The starting design is an 87-residue minibinder that lies along an exposed strand of its target, a short chain dehydrogenase.

Target: MKKQGNGGSIINVSSVNGIMAIPTIANYNASKGGINNLTRSMSLALAPYNIRVNAVAPGSILTDVLKSVVSNKEAMEKVLSRTPMLRAGEPIEIGNVVKFFASEDASYITGQILYVDGGRMALNYTVPVPEEVLSSLE

Starting design: GNFFGGDSVDLILARLKDDDDDDDRFVAVLVDGDAFFSAEEVYAALSKDDKDRDPKIFRVKNMSEMFEILAKYSDDDDFPVPPFPDR

Modelled complex:
């Protein structure tokens, strides 16, 4: 156990749109891109103080905001066609990554952006969205 | 905005109390104007399985405010405050 307890973990919330872009949300895209490099800058400045700095970069997360944006099956199909896991993530799934970054299990991880996106960033085009999946959203 | 296009940033702070020792480590989560993922949702996720963490949410306008809050929360006279020391 260290006697000095001044270390910590900072987790910035970025987005897949910190590296990818949607043309109608330019300020959001720019802000999240900036957060990625701020994460790196902070990690360097704070490492001497035993403070790690990382970012979680979510894809589509099933929040009230997402539900209001994708109000019909066609809009949700577009979202899911870019999500190989064929579902939105849950807020707790982001929280679990935050807990991991905060934990001693991440003690050598700093300056990193982790995409938590159901496979979106690995995917070039789209995946088929089965009708069974779309029907379950009604 | 003061970070990257928002008017403010939500800062969620908690201490790591996974055991009963004197660990002063902290967790801070910064949410910058995220239309699709909010500070309240991060707070709920952090609080779900560990009520002893007692996370707190602060609205901060810039990095100086953020570090002032972190310094007070860390209870450490040597906690870095901008501008950072020369190294």
């Amino acid at each position: 156990m260290k006697k000095q307890g001044n270390g910590g973990s900072i987790i910035n919330v970025s987005s897949v749109n910190g590296i990818m872009a949607i043309p109608t949300i330019a300020n959001y895209n720019a802000s999240k891109g900036g957060i990625n490099n701020l994460t790196r800058s902070m990690s360097l400045a704070l490492a001497p103080y035993n403070i790690r700095v990382n970012a979680v970069a979510p894809g589509s997360i099933l929040t009230d905001v997402l539900k209001s944006v994708v109000s019909n099956k066609e809009a949700m199909e577009k979202v899911l066609s870019r999500t190989p896991m064929l579902r939105a993530g849950e807020p707790i799934e982001i929280g679990n990554v935050v807990k991991f970054f905060a934990s001693e299990d991440a003690s050598y991880i700093t300056g990193q952006i982790l995409y938590v996106d159901g496979g979106r960033m690995a995917l070039n085009y789209t995946v088929p969205v089965p009708e069974e999946v779309l029907s379950s959203l009604e | 905005g003061n970070f990257f296009g928002g008017d403010s940033v939500d800062l969620i702070l908690a201490r790591l109390k996974d055991d009963d020792d004197d660990d002063d480590r902290f967790v801070a989560v910064l949410v910058d104007g995220d239309a699709f993922f909010s500070a309240e949702e991060v707070y709920a996720a952090l609080s779900k399985d560990d009520k002893d963490r007692d996370p707190k949410i602060f609205r901060v306008k810039n990095m100086s405010e953020m570090f002032e809050i972190l310094a007070k929360y860390s209870d450490d006279d040597d906690f870095p405050v901008p501008p950072f020391p020369d190294r």

Binder residues F26, A28 and L30, in its second strand, form backbone hydrogen bonds with the target from G7 to V13. On one side, the binder's first helix meets target I92, G95 and V98. On the other, its second helix rests against target L38, M42 and L46. All structures and binding effects here are computed, and none has been measured. Each variant is made from the incumbent, the best design so far, and compared with it.

## Variant 1: L30P

Q: Binder L30 touches target N12 and forms backbone hydrogen bonds with I11 and V13. Does L30P reduce binding?

A: No, predicted binding increases, and L30P is carried forward. Proline, which has no backbone NH, keeps the N12 contact but loses both bonds. Elsewhere, binder D32 gains a salt bridge to target K32, and binder F67 reaches target I10. These adjustments may compensate, but the local contacts do not explain the gain.

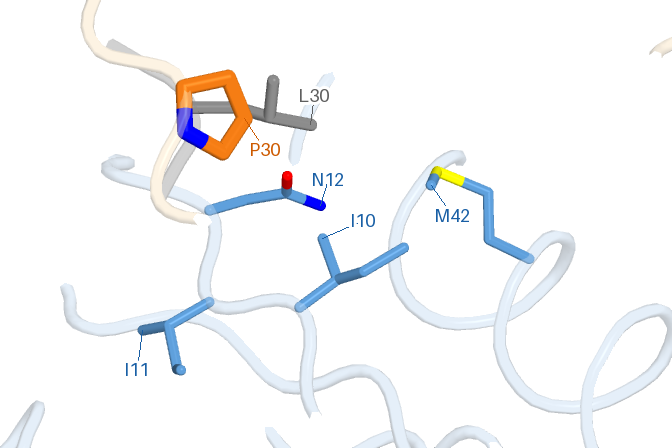
L30P beside target I10, I11, N12 and M42, with the old side chain gray, the new one orange and target residues blue. In every panel, a dashed line is a polar contact in that particular model; the discussion ignores those that don't recur across predictions.

## Variant 2: L46F and F67I

Q: Binder L46, in the first helix, grazes target V98 and K99. Binder F67, in the second, sits against target I10, M42 and L46. If L46F and F67I were made, would binding suffer?

A: Yes, it is predicted to suffer, and the incumbent stays. F46 settles against V98 and K99, but I67 makes no lasting contact. Isoleucine may be too short to replace the ring on that hydrophobic patch, though neither change is tested alone.

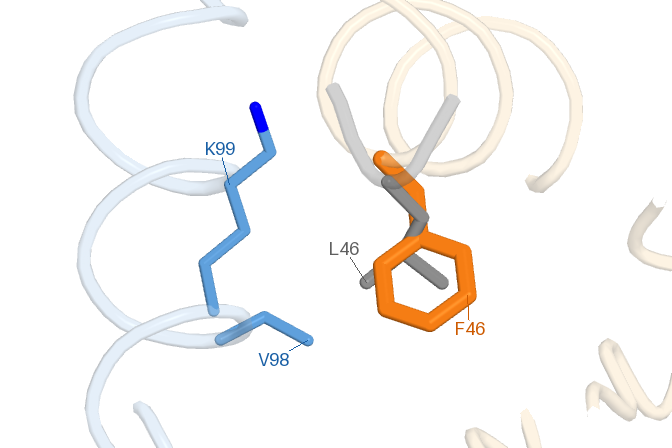
Binder change L46F beside target V98 and K99.

## Variant 3: V29Y and D34Q

Q: Binder strand residue V29 touches target I11. Binder loop residue D34 hydrogen-bonds to target Y28 and forms a salt bridge with K32. Do V29Y and D34Q improve or worsen binding?

A: They greatly worsen predicted binding and are dropped. The binder cannot be placed reliably. Tyrosine may crowd the strand pairing, and glutamine lacks the charge for a salt bridge, so either could be responsible.

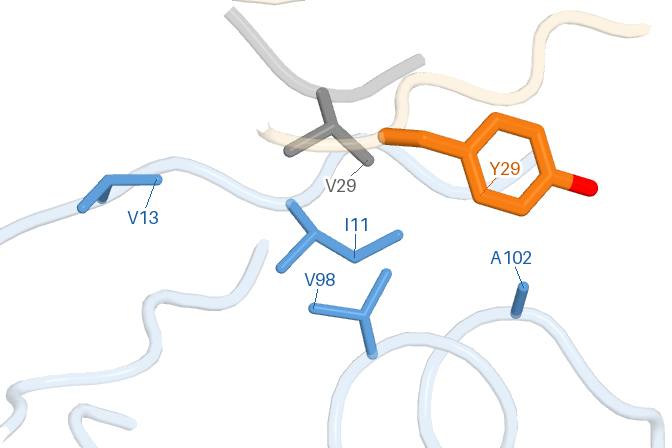
V29Y with target I11, V13, V98 and A102.

## Variant 4: A28V

Q: Binder A28 sits mid-strand, its backbone bonded to target S9 and I11. Does A28V leave affinity intact?

A: No, predicted affinity drops sharply, and alanine stays. No dependable bound arrangement emerges. Valine normally suits strands, so the likely problem is space: its two extra methyl groups may hold the backbones apart.

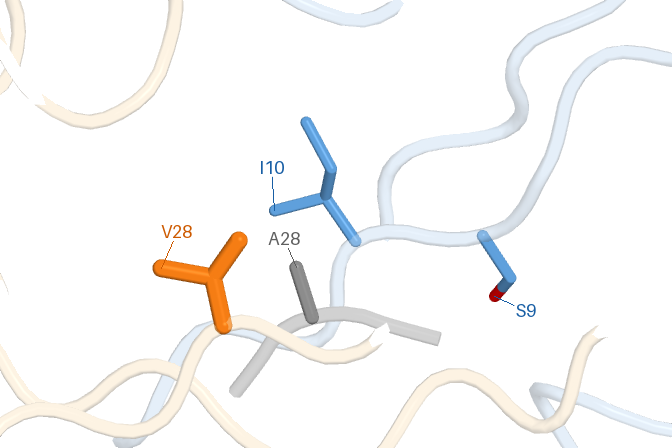
A28V laid onto the earlier design's pose, beside target S9 and I10.

## Variant 5: F26N and D32E

Q: Binder F26 touches target G7, G8, I10 and I51, with backbone bonds to G7 and S9. Binder loop residue D32 pairs with target K32. How would F26N and D32E change engagement?

A: They severely weaken modelled engagement, leaving the binder's position uncertain, and neither is kept. Asparagine puts a polar group beside two isoleucines, while glutamate keeps its charge but reaches farther. The first seems the greater mismatch, although the effects cannot be separated.

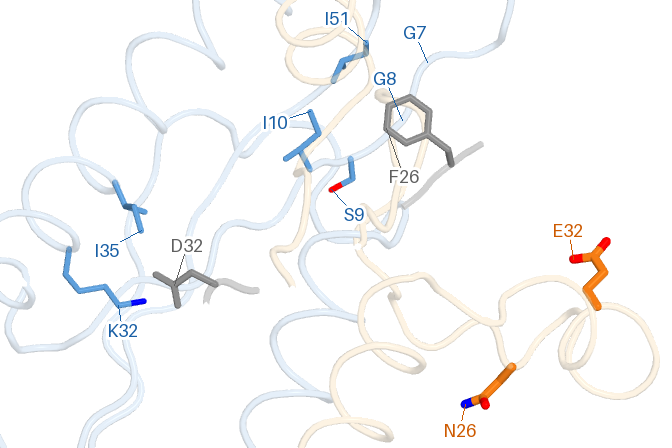
F26N and D32E laid onto the earlier design's pose, near target G7 to I10, K32, I35 and I51.

## Variant 6: D23Q

Q: Binder loop residue D23 only brushes target N6. Does D23Q push affinity up or down?

A: Neither, it seems from the prediction, so the incumbent stays. Q23 is just as marginal a contact, which suggests that charge matters little here. A hydrogen bond from binder N2 to target S31 disappears without evident cost.

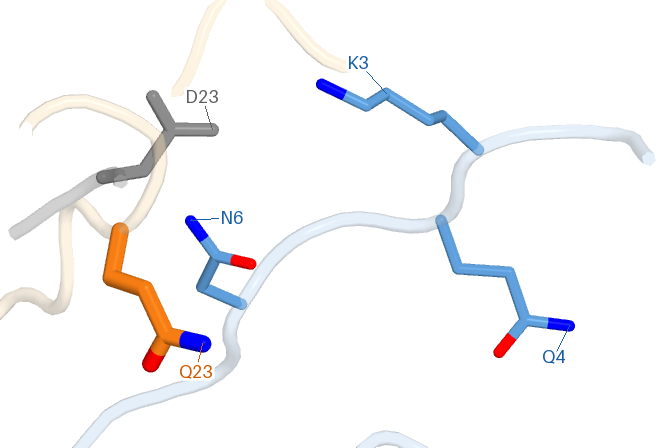
D23Q near target K3, Q4 and N6.

## Variant 7: L16Y and D52F

Q: Binder L16, in the first strand, touches target A102, while binder loop residue D52 has no regular partner. Do L16Y and D52F reduce binding?

A: No, they increase predicted binding, and both join the incumbent. Y16 lies against target S103, F52 covers target K99 and A102, and binder D49 also leans on K99. The rings plausibly bury more of this helix end, including the lysine's hydrocarbon stem. Neither change can claim the gain alone.

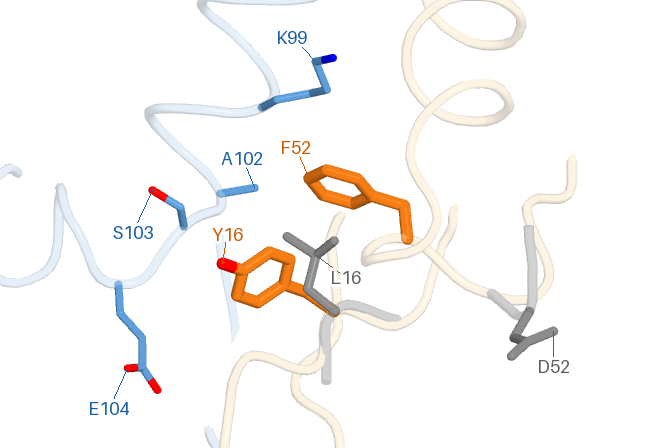
L16Y and D52F with target K99, A102, S103 and E104.

## Variant 8: F4Q and F36L

Q: In the binder's loops, F4 now just skims target N12, and F36 rests on target Y28 and V65. If F4Q and F36L were made, would binding suffer?

A: No, it is expected to hold steady, and the incumbent remains. Q4 has no stable contact. L36 loses Y28, keeps V65 and adds a backbone hydrogen bond to target T63. Neither ring appears essential.

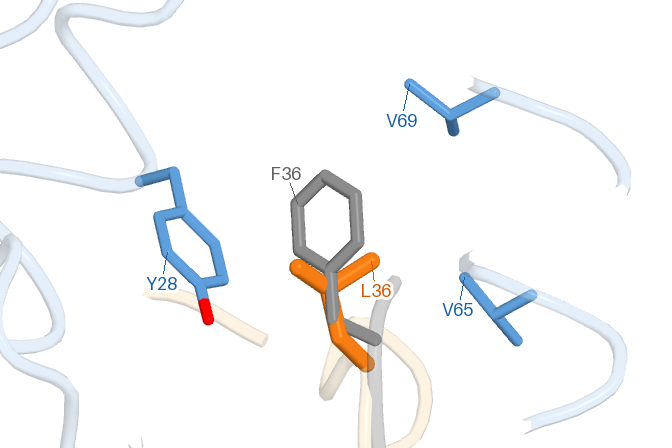
F36L among target Y28, V65 and V69.

## Variant 9: F52M and F67D

Q: Binder F52 covers target K99 and A102, and binder F67 meets target I10, M42 and L46. Do F52M and F67D improve or worsen binding?

A: They worsen computed binding and are discarded. M52 keeps only K99, D67 loses its hold, and the binder shifts, breaking its backbone bond to target G7. A charge facing a hydrophobic patch is a likely cause, though losing the ring at 52 may contribute.

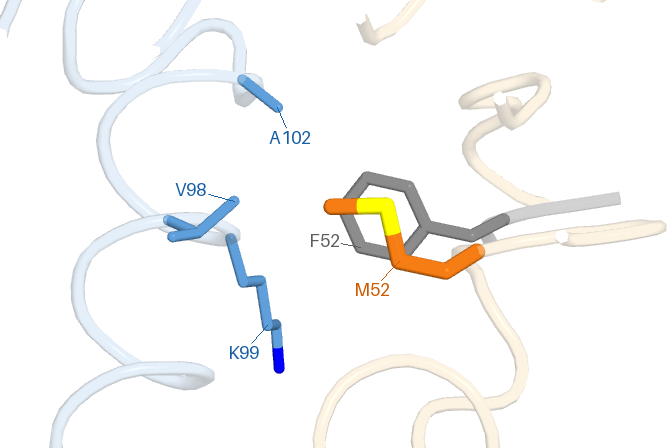
F52M beside target V98, K99 and A102.

## Variant 10: F26L

Q: Binder F26 lies against target G7, G8, I10 and I51 at one end of the paired strands. Does F26L leave affinity intact?

A: Yes, predicted affinity is about the same, and the incumbent stands. L26 keeps the backbone bond to target S9 but loses the G7 bond and the ring's packing. Those contacts seem dispensable, at least with a hydrophobic replacement.

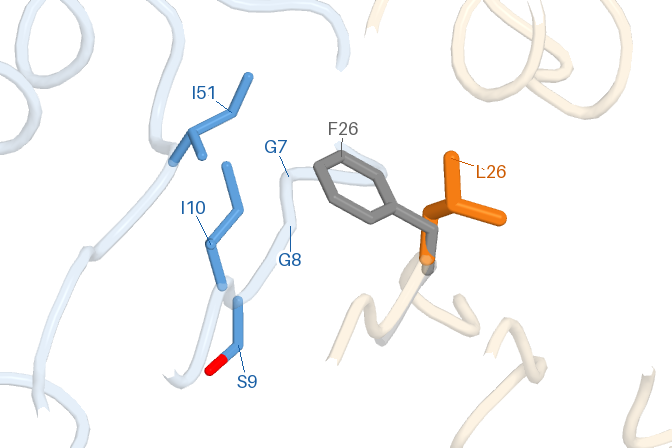
F26L beside target G7 to I10 and I51.

## Variant 11: F26T and F79I

Q: Binder F26 and binder loop residue F79 both touch target I51. How would F26T and F79I change engagement?

A: They weaken modelled engagement and are not kept. T26 retains the bond to target S9 and meets target M1, which I79 only grazes. Neither now covers I51. Removing both rings from that residue may cost more than removing one, and threonine's polarity may also count.

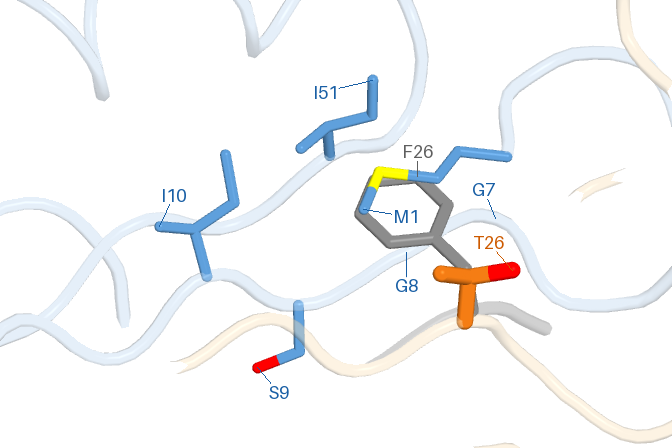
F26T with target M1, G7 to I10 and I51.

## Variant 12: F26H and D34E

Q: Binder F26 reaches target I10 and I51, while binder D34 bonds with target Y28 and K32. Do F26H and D34E push affinity up or down?

A: Down, by prediction, so the incumbent stays. H26 keeps only the bond to target S9. E34 still touches Y28 but loses the hydrogen bond and salt bridge. Since leucine sheds the same contacts at 26 harmlessly, histidine's polarity or glutamate's extra length is the likelier cause.

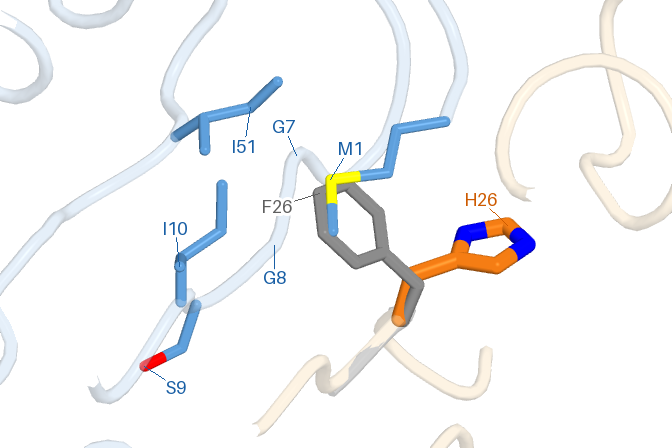
F26H with target M1, G7 to I10 and I51.

## Variant 13: P30L and A35G

Q: Binder P30 touches target I10 and N12, and binder loop residue A35 brushes target V65. Do P30L and A35G reduce binding?

A: No, predicted binding holds, and the incumbent is retained. L30 gives up I10 but restores the backbone bonds to target I11 and V13, while G35 skims target Y28. Proline's earlier advantage may depend on its surroundings, or the glycine may offset its removal.

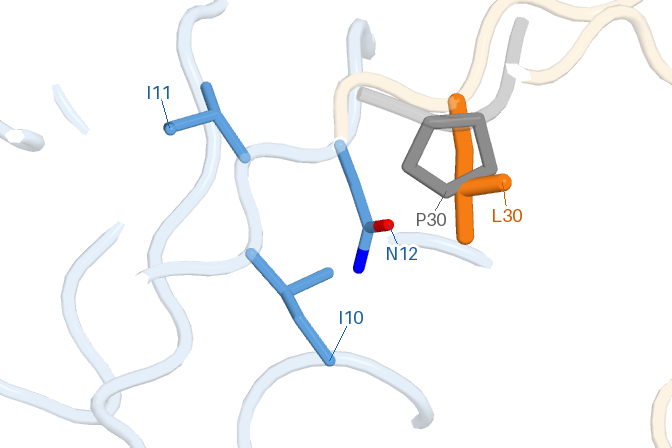
P30L beside target I10, I11 and N12.

## Variant 14: Y16F and P30D

Q: Binder Y16 rests on target S103, and binder P30 on target I10 and N12. If Y16F and P30D were made, would binding suffer?

A: Yes, it is predicted to suffer, and both are dropped. Yet F16 adds target A102, and D30 regains the backbone bonds to target I11 and V13. Leucine makes those same bonds, so the cost may come from partly burying aspartate's charge, or from losing the tyrosine hydroxyl.

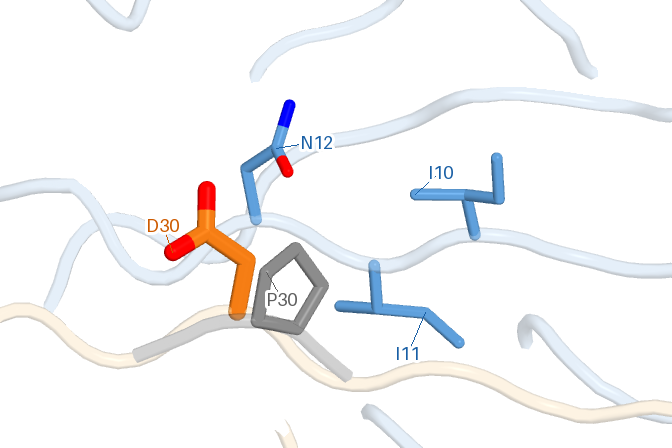
P30D beside target I10, I11 and N12.

## Variant 15: F26L and V42L

Q: Binder F26 touches target G7, G8, I10 and I51, while binder V42, in the first helix, scarcely reaches target V98. Do F26L and V42L improve or worsen binding?

A: They improve predicted binding, giving a new incumbent. L26 keeps only the bond to target S9, and L42 meets target I94. Binder Y16 also gains target K99, and binder D18 reaches target S103 and E104. Because F26L alone is neutral, V42L probably supplies the gain, its longer side chain filling space beside the target helix.

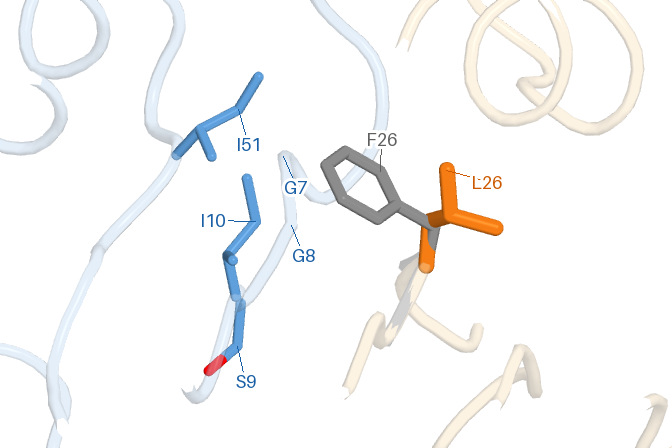
F26L with target G7 to I10 and I51.

## Variant 16: F37I and A45L

Q: Binder loop residue F37 touches target V13, I61 and I94, and binder A45, in the first helix, touches target I92. Do F37I and A45L leave affinity intact?

A: Yes, computed affinity is essentially intact, and the incumbent stays. I37 keeps I94 but trades V13 and I61 for target P91, which L45 also reaches. Hydrophobic gains and losses appear to balance.

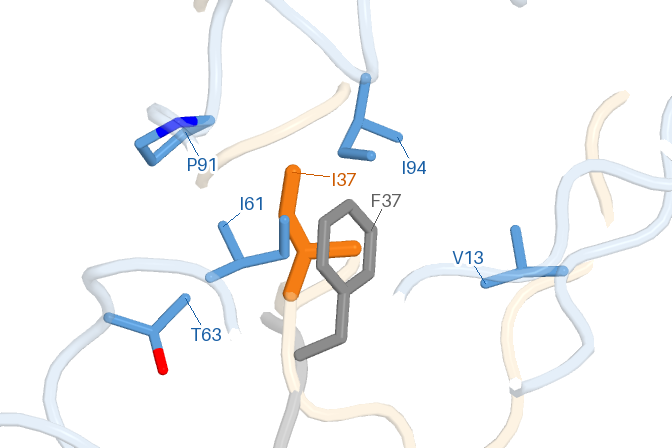
F37I among target V13, I61, T63, P91 and I94.

## The best design

Variant 15 is the best overall, with far better predicted binding than the start. It carries L16Y, F26L, L30P, V42L and D52F.

Final design: GNFFGGDSVDLILARYKDDDDDDDRLVAVPVDGDAFFSAEELYAALSKDDKFRDPKIFRVKNMSEMFEILAKYSDDDDFPVPPFPDR

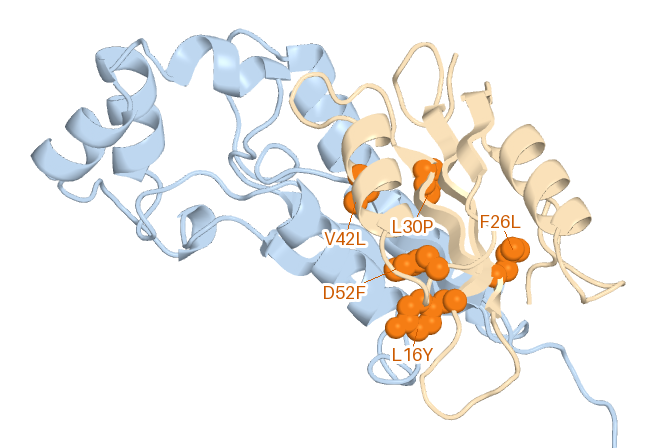
The final complex, with the target pale blue, the binder pale orange and side chains that differ from the start as orange spheres.

## What this target wants

The predictions favor a binder strand paired with target S9 and I11, with a small alanine at binder position 28. Nonpolar residues suit the nearby binder positions: phenylalanine or leucine at 26, valine at 29, and proline or, in some settings, leucine at 30.

They also favor hydrophobic cover on both flanks. Binder L42 meets target I94, binder Y16 and F52 together cover target K99, A102 and S103, and binder F67 spans target I10, M42 and L46. A short acidic residue at binder position 34 complements target Y28 and K32. Binder positions 4, 23, 35, 36, 37 and 45 tolerate the changes tried.

The clearest thing to avoid is added bulk at binder position 28. Paired changes also argue, less firmly, against polar residues at 26, a large ring at 29, charge at 30 or 67, replacing D34, and removing the rings at 67 and 79.